The target is a DUF7352 domain-containing protein from Oceanospirillaceae.

Target sequence: MNAIHKYRLEVSDSTNTLQLKEGYRVVRFEYLVAEKGLFMWVEEPLRADVPTCEAAFRVAMTGKPVAMSYEYLDTALDPFGPEAYHLFRVETERQVQSGPEPKLVHHQAA

Starting nanobody, numbered sequentially: QVQLQESGGGLVQPGGSLRLSCAASGRTLSVYLMGWFRQAPGKGREFVASIKVIGDRTDYTDSVKGRFTISRDNAKNTMYLQMNNLKPEDTATYYCARLYLRPEDGELIFQMHWGQGTQVTVSS

Folding the sequences together gives this model.
Amino acid sequence: MNAIHKYRLEVSDSTNTLQLKEGYRVVRFEYLVAEKGLFMWVEEPLRADVPTCEAAFRVAMTGKPVAMSYEYLDTALDPFGPEAYHLFRVETERQVQSGPEPKLVHHQAA
Amino acid sequence: QVQLQESGGGLVQPGGSLRLSCAASGRTLSVYLMGWFRQAPGKGREFVASIKVIGDRTDYTDSVKGRFTISRDNAKNTMYLQMNNLKPEDTATYYCARLYLRPEDGELIFQMHWGQGTQVTVSS
Repeated sequence: MNAIHKYRLEVSDSTNTLQLKEGYRVVRFEYLVAEKGLFMWVEEPLRADVPTCEAAFRVAMTGKPVAMSYEYLDTALDPFGPEAYHLFRVETERQVQSGPEPKLVHHQAA
Repeated sequence: QVQLQESGGGLVQPGGSLRLSCAASGRTLSVYLMGWFRQAPGKGREFVASIKVIGDRTDYTDSVKGRFTISRDNAKNTMYLQMNNLKPEDTATYYCARLYLRPEDGELIFQMHWGQGTQVTVSS
């Protein structure tokens, strides 16, 4: 059994690091007007015996380069401007694997 | 490079309809998002509608939901915006855009390519 959790992300030159259940799947990435921020929805196993792992994500604006090793996941648009934000999974040698794409459960629609 | 050509703008009465087209030509990298944006005089450029290639997902700004429809014809490499029940508030220059991913020297860079714009004027 899985649930979808919502995580706020920051736009920066650094990575967003989260503790997520192994087997997690990124479902969606959006700018939420009501919350004035960028959010990622992640499907995660609910079983207590599933361990967590450190997962790293980069949010880059259009025109900002990222490493070739990063995995593109999704793009969010600012509803009031031309800005676009791109979500990447930051891969490490020990965690180079693709996760499934989960569905949203806890997102805030505009 | 990629060239975007808008057409279909014009003067229309409130309640009227227009269909904007955006044809792309030239050699292209993979397209991740196609969209329409608009800019009214004295205001910033704002999002109107988009299509994401992954999942073929459409999105619209709230003020146009139910009135505007974005679509594409891959065989013609063309994107459309069907605008129905137009209002004076829809008056703007409309720009098409395409989001490309460009690999360059060991890095990935997203770029947004813009058309020149087409004027839509809704006047009673």

All structures and binding changes here are computed predictions, not measurements.

## Trial 1

Binder Y32 in CDR1 packs against target Y72, while K52 in CDR2 forms a salt bridge with target D74 and a hydrogen bond to the T75 backbone. Is Y32->D/K52->N harmful or helpful?

Result: Harmful, the model predicts. Neither new residue holds a steady contact, and the pose shifts, bringing binder V31 and L101 onto target Y72. Losing both aromatic packing and a charge pair probably explains the decline.

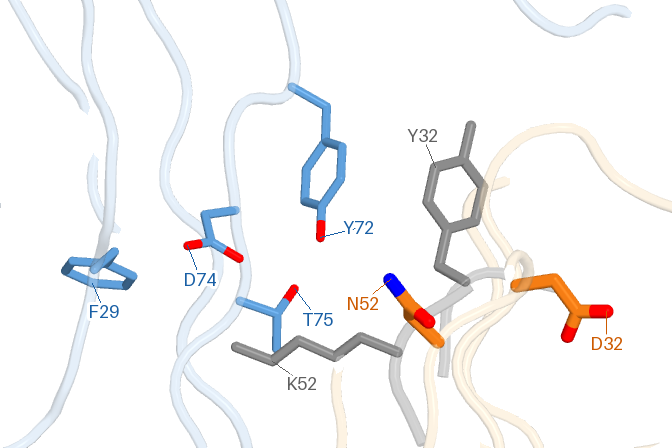
K52->N/Y32->D near target Y72, D74 and T75, with old side chains gray, new ones orange and target residues blue. The close-ups each come from a single predicted structure, whose polar contacts are dashed; the text goes by what most predictions agree on, which may be fewer bonds.

## Trial 2

Binder L33 rests on target L77, and R57 lies near the like-charged target R28. Does L33->F/R57->L reduce affinity?

Result: Yes, predicted affinity falls sharply. F33 still meets target L77, L57 finds no lasting partner, and binder F47 loses target P79. Any relief from repulsion is apparently outweighed, perhaps by the ring's bulk or the loss of arginine.

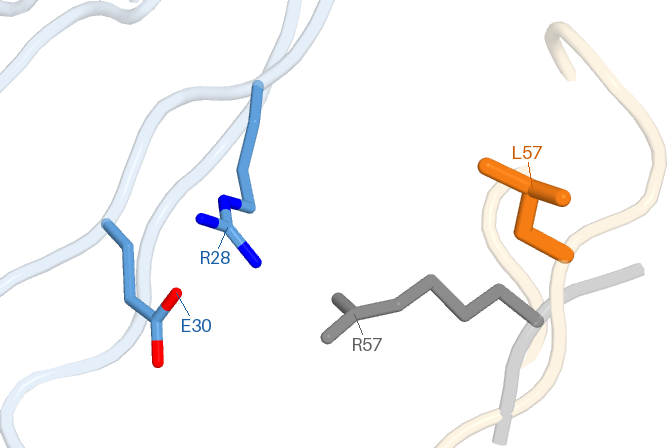
R57->L with target R28 and E30.

## Trial 3

In CDR3, G106 grazes target M68, L108 packs on M68 and makes a backbone hydrogen bond with target V66, and I109 lies against target G63 and P65. Does G106->I/L108->M/I109->T help or harm binding?

Result: It helps in the model, and this becomes the incumbent, the best design so far. I106 adds a backbone hydrogen bond with target M68. M108 keeps its bond and packs against target V66, M68, Y70 and F88, while T109 packs only on G63. The extra bond and methionine's flexible reach are plausible causes, though neither is isolated.

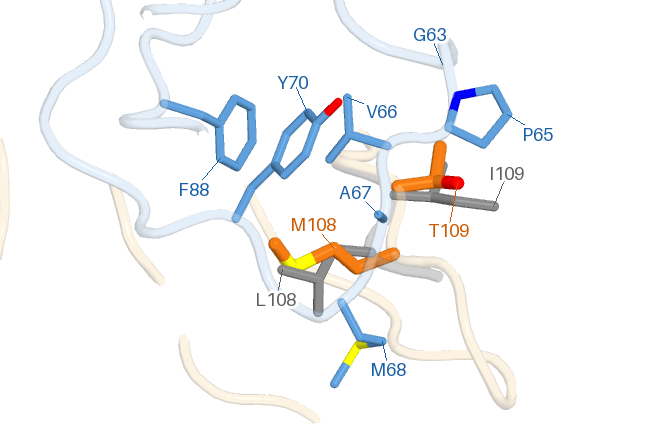
L108->M/I109->T with target G63, P65, V66, M68, Y70 and F88.

## Trial 4

In the incumbent, R57 now forms a salt bridge with target D74, and M108 covers target V66, M68, Y70 and F88. Does the R57->K/M108->L variant lose affinity?

Result: Yes, a large loss is predicted, and no reliable pose emerges. Leucine was tolerated at 108 in the starting design, which casts suspicion on K57: lysine keeps the charge but lacks arginine's broad hydrogen-bonding head.

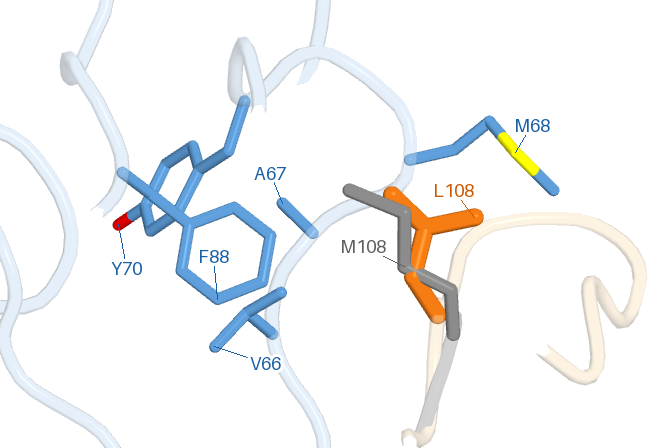
M108->L with target V66, M68, Y70 and F88.

## Trial 5

S30 in CDR1 has no stable target contact, and Q111 in CDR3 only brushes target T62. How does S30->G/Q111->Y compare with the incumbent?

Result: It outperforms the incumbent in predicted affinity and takes its place. G30 remains out of contact and Y111 barely reaches target T62, so contacts do not explain the gain.

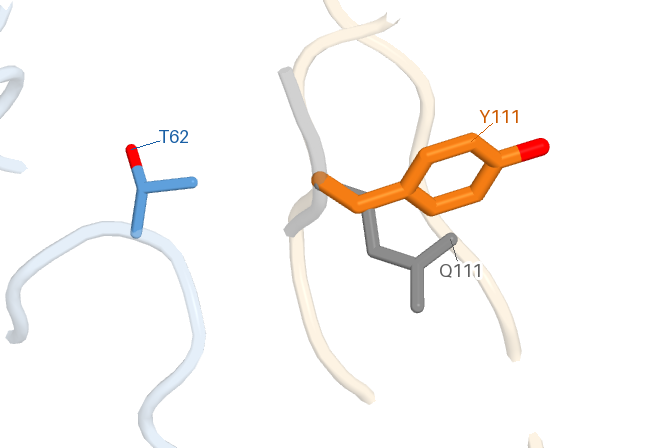
Q111->Y beside target T62.

## Trial 6

In CDR3, P103 packs against target M68 and M112 grazes target T62. Is P103->K/M112->F harmful or helpful?

Result: Helpful, by prediction, and both replacements carry forward. K103 stays against target M68 and F112 gains packing on target A84, although binder E107 loses a contact with target V66. The ring may extend the nonpolar interface, but K103 could also contribute.

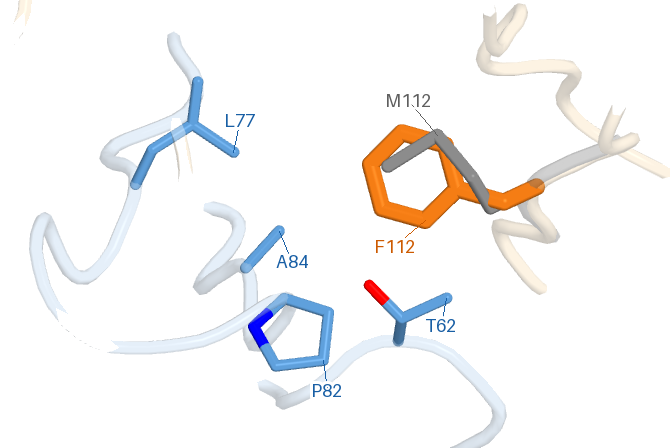
M112->F with target T62, L77, P82 and A84.

## Trial 7

Binder Y32 contacts target Y72, K52 holds target D74 and T75, and T109 now lies against target G63 and P65. Does Y32->Q/K52->R/T109->Y reduce affinity?

Result: Yes, computed affinity decreases, and the incumbent stays. Q32 and R52 preserve their predecessors' contacts, while Y109 loses target P65. Tyrosine may be too bulky there, or glutamine a poorer partner for target Y72.

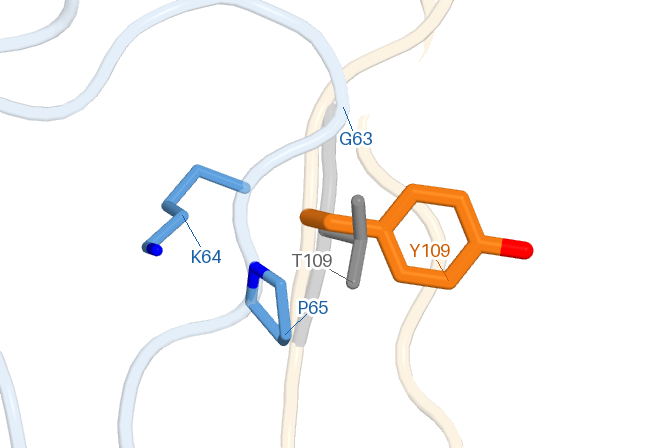
T109->Y with target G63, K64 and P65.

## Trial 8

Binder K52 pairs with target D74, L99 in CDR3 packs on target T75 and H86, and T109 meets target G63 and P65. Does K52->D/L99->Y/T109->L help or harm binding?

Result: It harms predicted binding greatly, leaving no dependable pose. Aspartate would face the negative target D74, a likely repulsion, and tyrosine may crowd position 99.

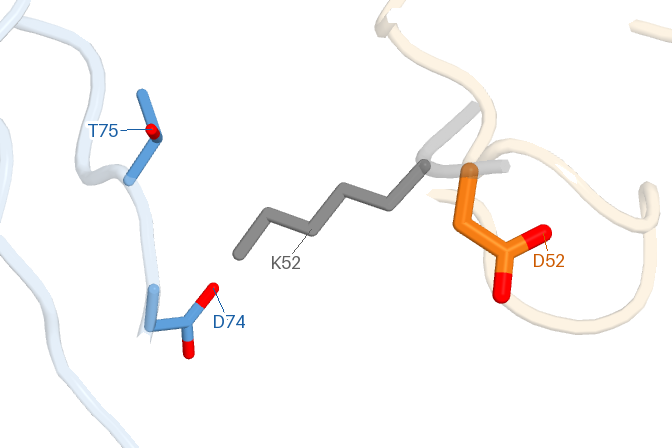
K52->D near target D74 and T75, with the variant laid onto the earlier design's pose.

## Trial 9

Binder R57 pairs with target D74, and F112 rests on target A84. F110 makes a backbone hydrogen bond with target G63 and packs against target Y72, H86 and F88. Does the R57->K/F110->I/F112->I variant lose affinity?

Result: Yes, the expected loss is large, and the model cannot place the binder confidently. Removing two rings probably thins the packing, though K57 may share the blame.

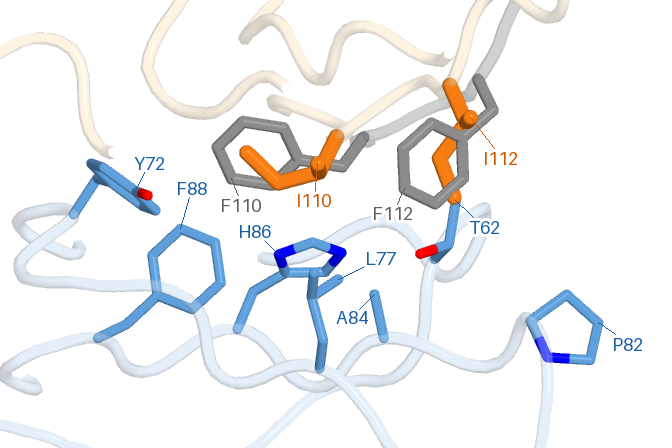
F110->I/F112->I with target Y72, A84, H86 and F88.

## Trial 10

Binder Y32 lies against target Y72, and R57 bridges to target D74. How does Y32->D/R57->K compare with the incumbent?

Result: It falls far short in predicted affinity. Neither new residue keeps a steady contact, although binder L33 picks up target T75. Lysine's lost salt bridge suggests that position 57 needs arginine's reach as well as its charge.

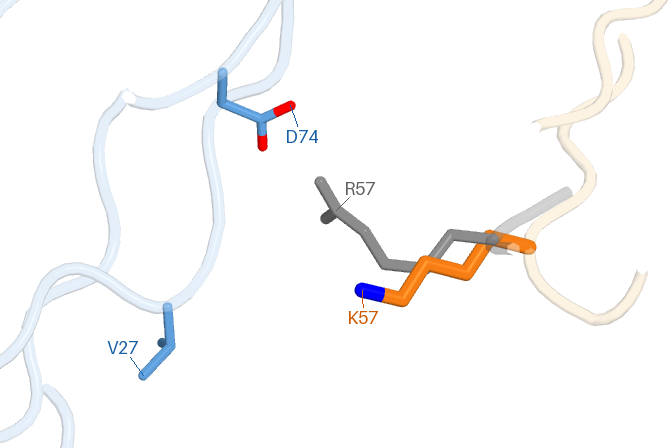
R57->K with target V27 and D74.

## Trial 11

Binder L33 packs on target L77, R57 pairs with target D74, and L99 contacts target T75 and H86. Is L33->E/R57->L/L99->Y harmful or helpful?

Result: Very harmful, the model indicates, with no trustworthy pose. A charge against leucine, a missing salt bridge and a bulkier residue at 99 could each contribute.

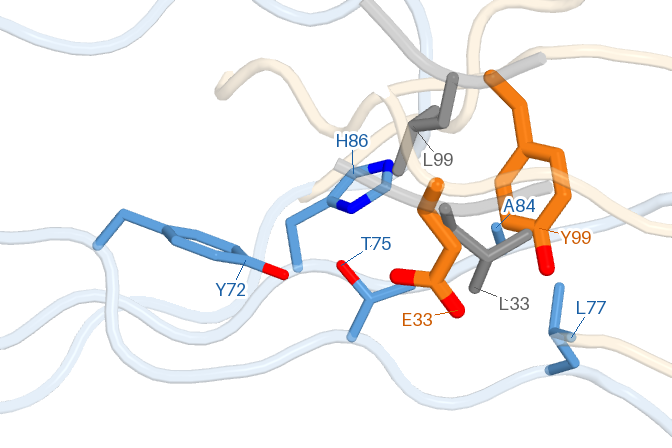
L99->Y/L33->E near target T75, L77 and H86, with the variant laid onto the earlier design's pose.

## Trial 12

Binder I106 bonds to the backbone of target M68, T109 touches target G63 and P65, and F110 sits among target Y72, H86 and F88. Does I106->L/T109->I/F110->I reduce affinity?

Result: Yes, modelled affinity drops steeply. All three positions keep their partners, so the contacts offer no clear explanation. Isoleucine at 110 may fit the target's aromatic cluster less well than a flat ring.

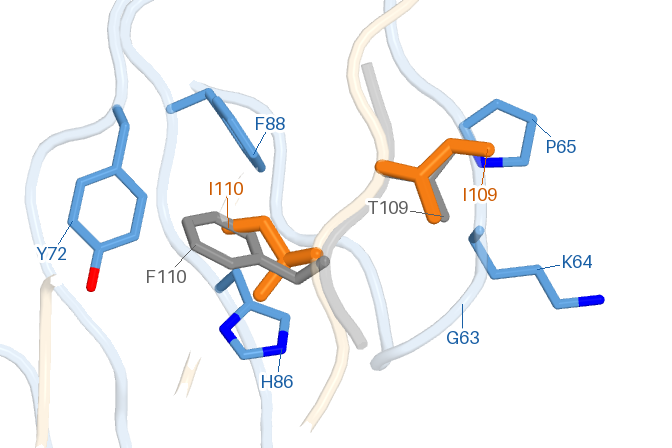
F110->I/T109->I with target G63, P65, Y72, H86 and F88.

## Trial 13

D105 in CDR3 skims target M68, while F110 packs against target Y72, H86 and F88. Does D105->R/F110->L help or harm binding?

Result: It harms predicted binding. R105 remains peripheral and L110 retains the same partners, but binder T109 loses target P65. This again suggests a preference for a ring at 110, although the charge reversal at 105 may matter.

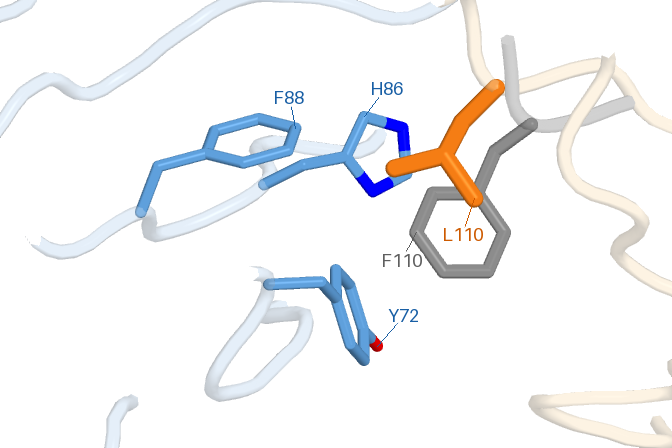
F110->L with target Y72, H86 and F88.

## Trial 14

Binder L33 meets target L77, K52 engages target D74 and T75, and D105 grazes target M68. Does the L33->E/K52->L/D105->S variant lose affinity?

Result: Yes, a heavy loss is predicted, and the pose is uncertain. Glutamate probably suits target L77 poorly, and leucine cannot make lysine's salt bridge or side-chain hydrogen bond.

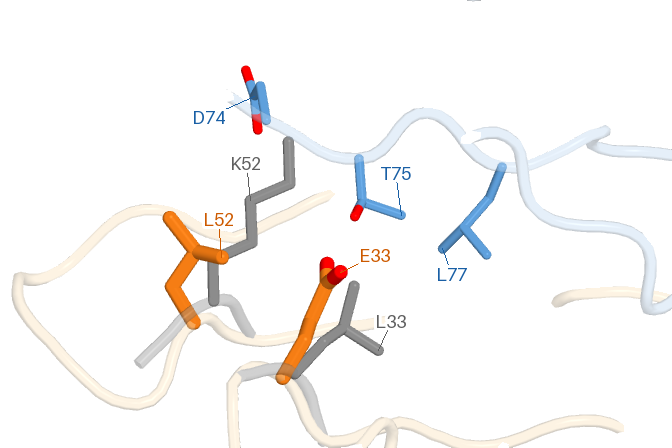
L33->E/K52->L near target D74, T75 and L77, with the variant laid onto the earlier design's pose.

## Trial 15

Binder K52 and R57 both pair with target D74, while M108 packs on target V66, M68, Y70 and F88. How does K52->R/R57->K/M108->K compare with the incumbent?

Result: It falls far below in computed affinity, with no convincing pose. R52 kept its salt bridge in trial 7, so likelier causes are K57 and a charge at 108, against a largely nonpolar patch.

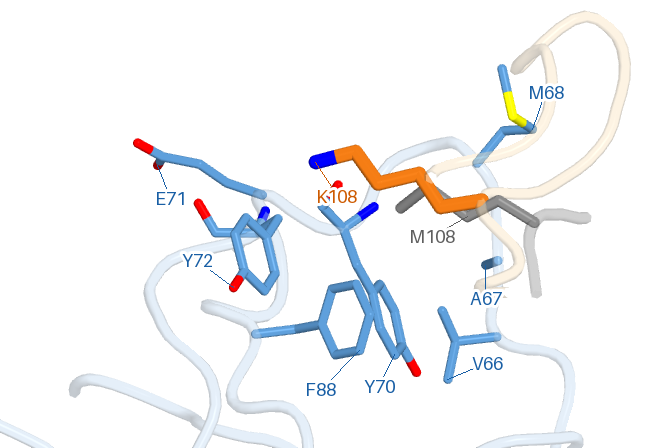
M108->K near target V66, M68, Y70 and F88, with the variant laid onto the earlier design's pose.

## Trial 16

In CDR3, D105 brushes target M68 and E107 packs on target P65. Is D105->G/E107->L harmful or helpful?

Result: Neither, apparently: predicted affinity is about the same, and the incumbent stays. Both positions keep their contacts, suggesting that these two acidic groups are dispensable.

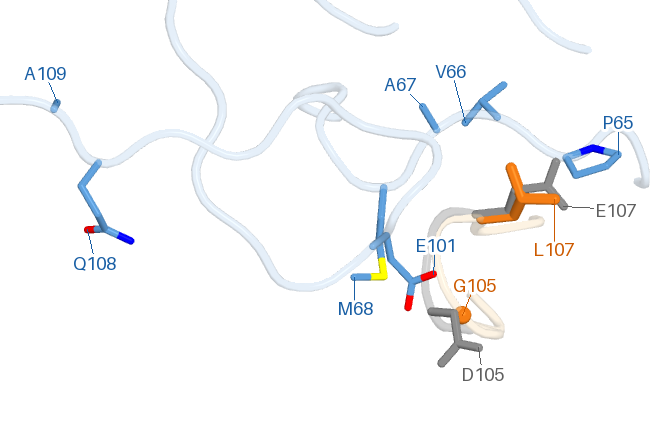
E107->L/D105->G with target P65, V66, A67 and M68.

## Trial 17

In CDR3, E104 has no lasting target contact and Y111 only grazes target T62. Does E104->I/Y111->K reduce affinity?

Result: Yes, predicted affinity decreases greatly. Neither position changes its contacts, and binder T109 loses target P65. That hardly explains so large a drop, which might instead reflect loop shape or charge.

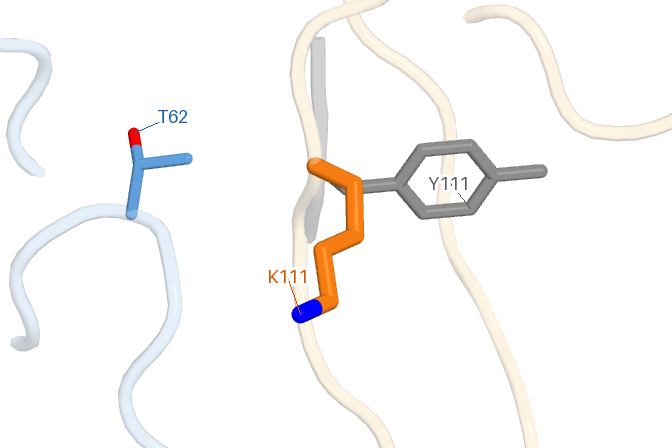
Y111->K beside target T62.

## What the predictions favor

The best design is the incumbent from trial 6, carrying S30->G/P103->K/G106->I/L108->M/I109->T/Q111->Y/M112->F. Its modelled interface is confident, and its predicted binding is far better than the starting nanobody's.

Final sequence: QVQLQESGGGLVQPGGSLRLSCAASGRTLGVYLMGWFRQAPGKGREFVASIKVIGDRTDYTDSVKGRFTISRDNAKNTMYLQMNNLKPEDTATYYCARLYLRKEDIEMTFYFHWGQGTQVTVSS

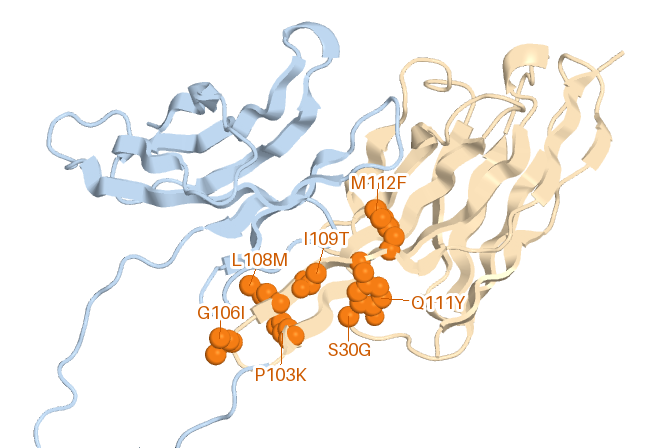
The final complex, with the target pale blue, the binder pale orange and side chains that differ from the start as orange spheres.

The predictions favor a CDR3 whose backbone at 106, 108 and 110 bonds to target M68, V66 and G63. They favor flexible, nonpolar methionine at 108, phenylalanine at 110 against target Y72, H86 and F88, and another ring at 112 on target A84. Binder Y111 is worth keeping despite its faint contact, while 105 and 107 appear more tolerant.

Target D74 is best met by binder K52 and R57. Around them, binder Y32 covers target Y72, L33 covers L77, and L99 covers T75 and H86. Framework F37, F47 and W114 add packing on target L77, P79 and P82.

Since replacements always came in groups, individual blame is inferred. The predictions discourage acids at binder positions 32, 33 and 52, losing the positive charge at 52, lysine or leucine at 57, tyrosine at 99, a charge at 108, and aliphatic substitutes for F110.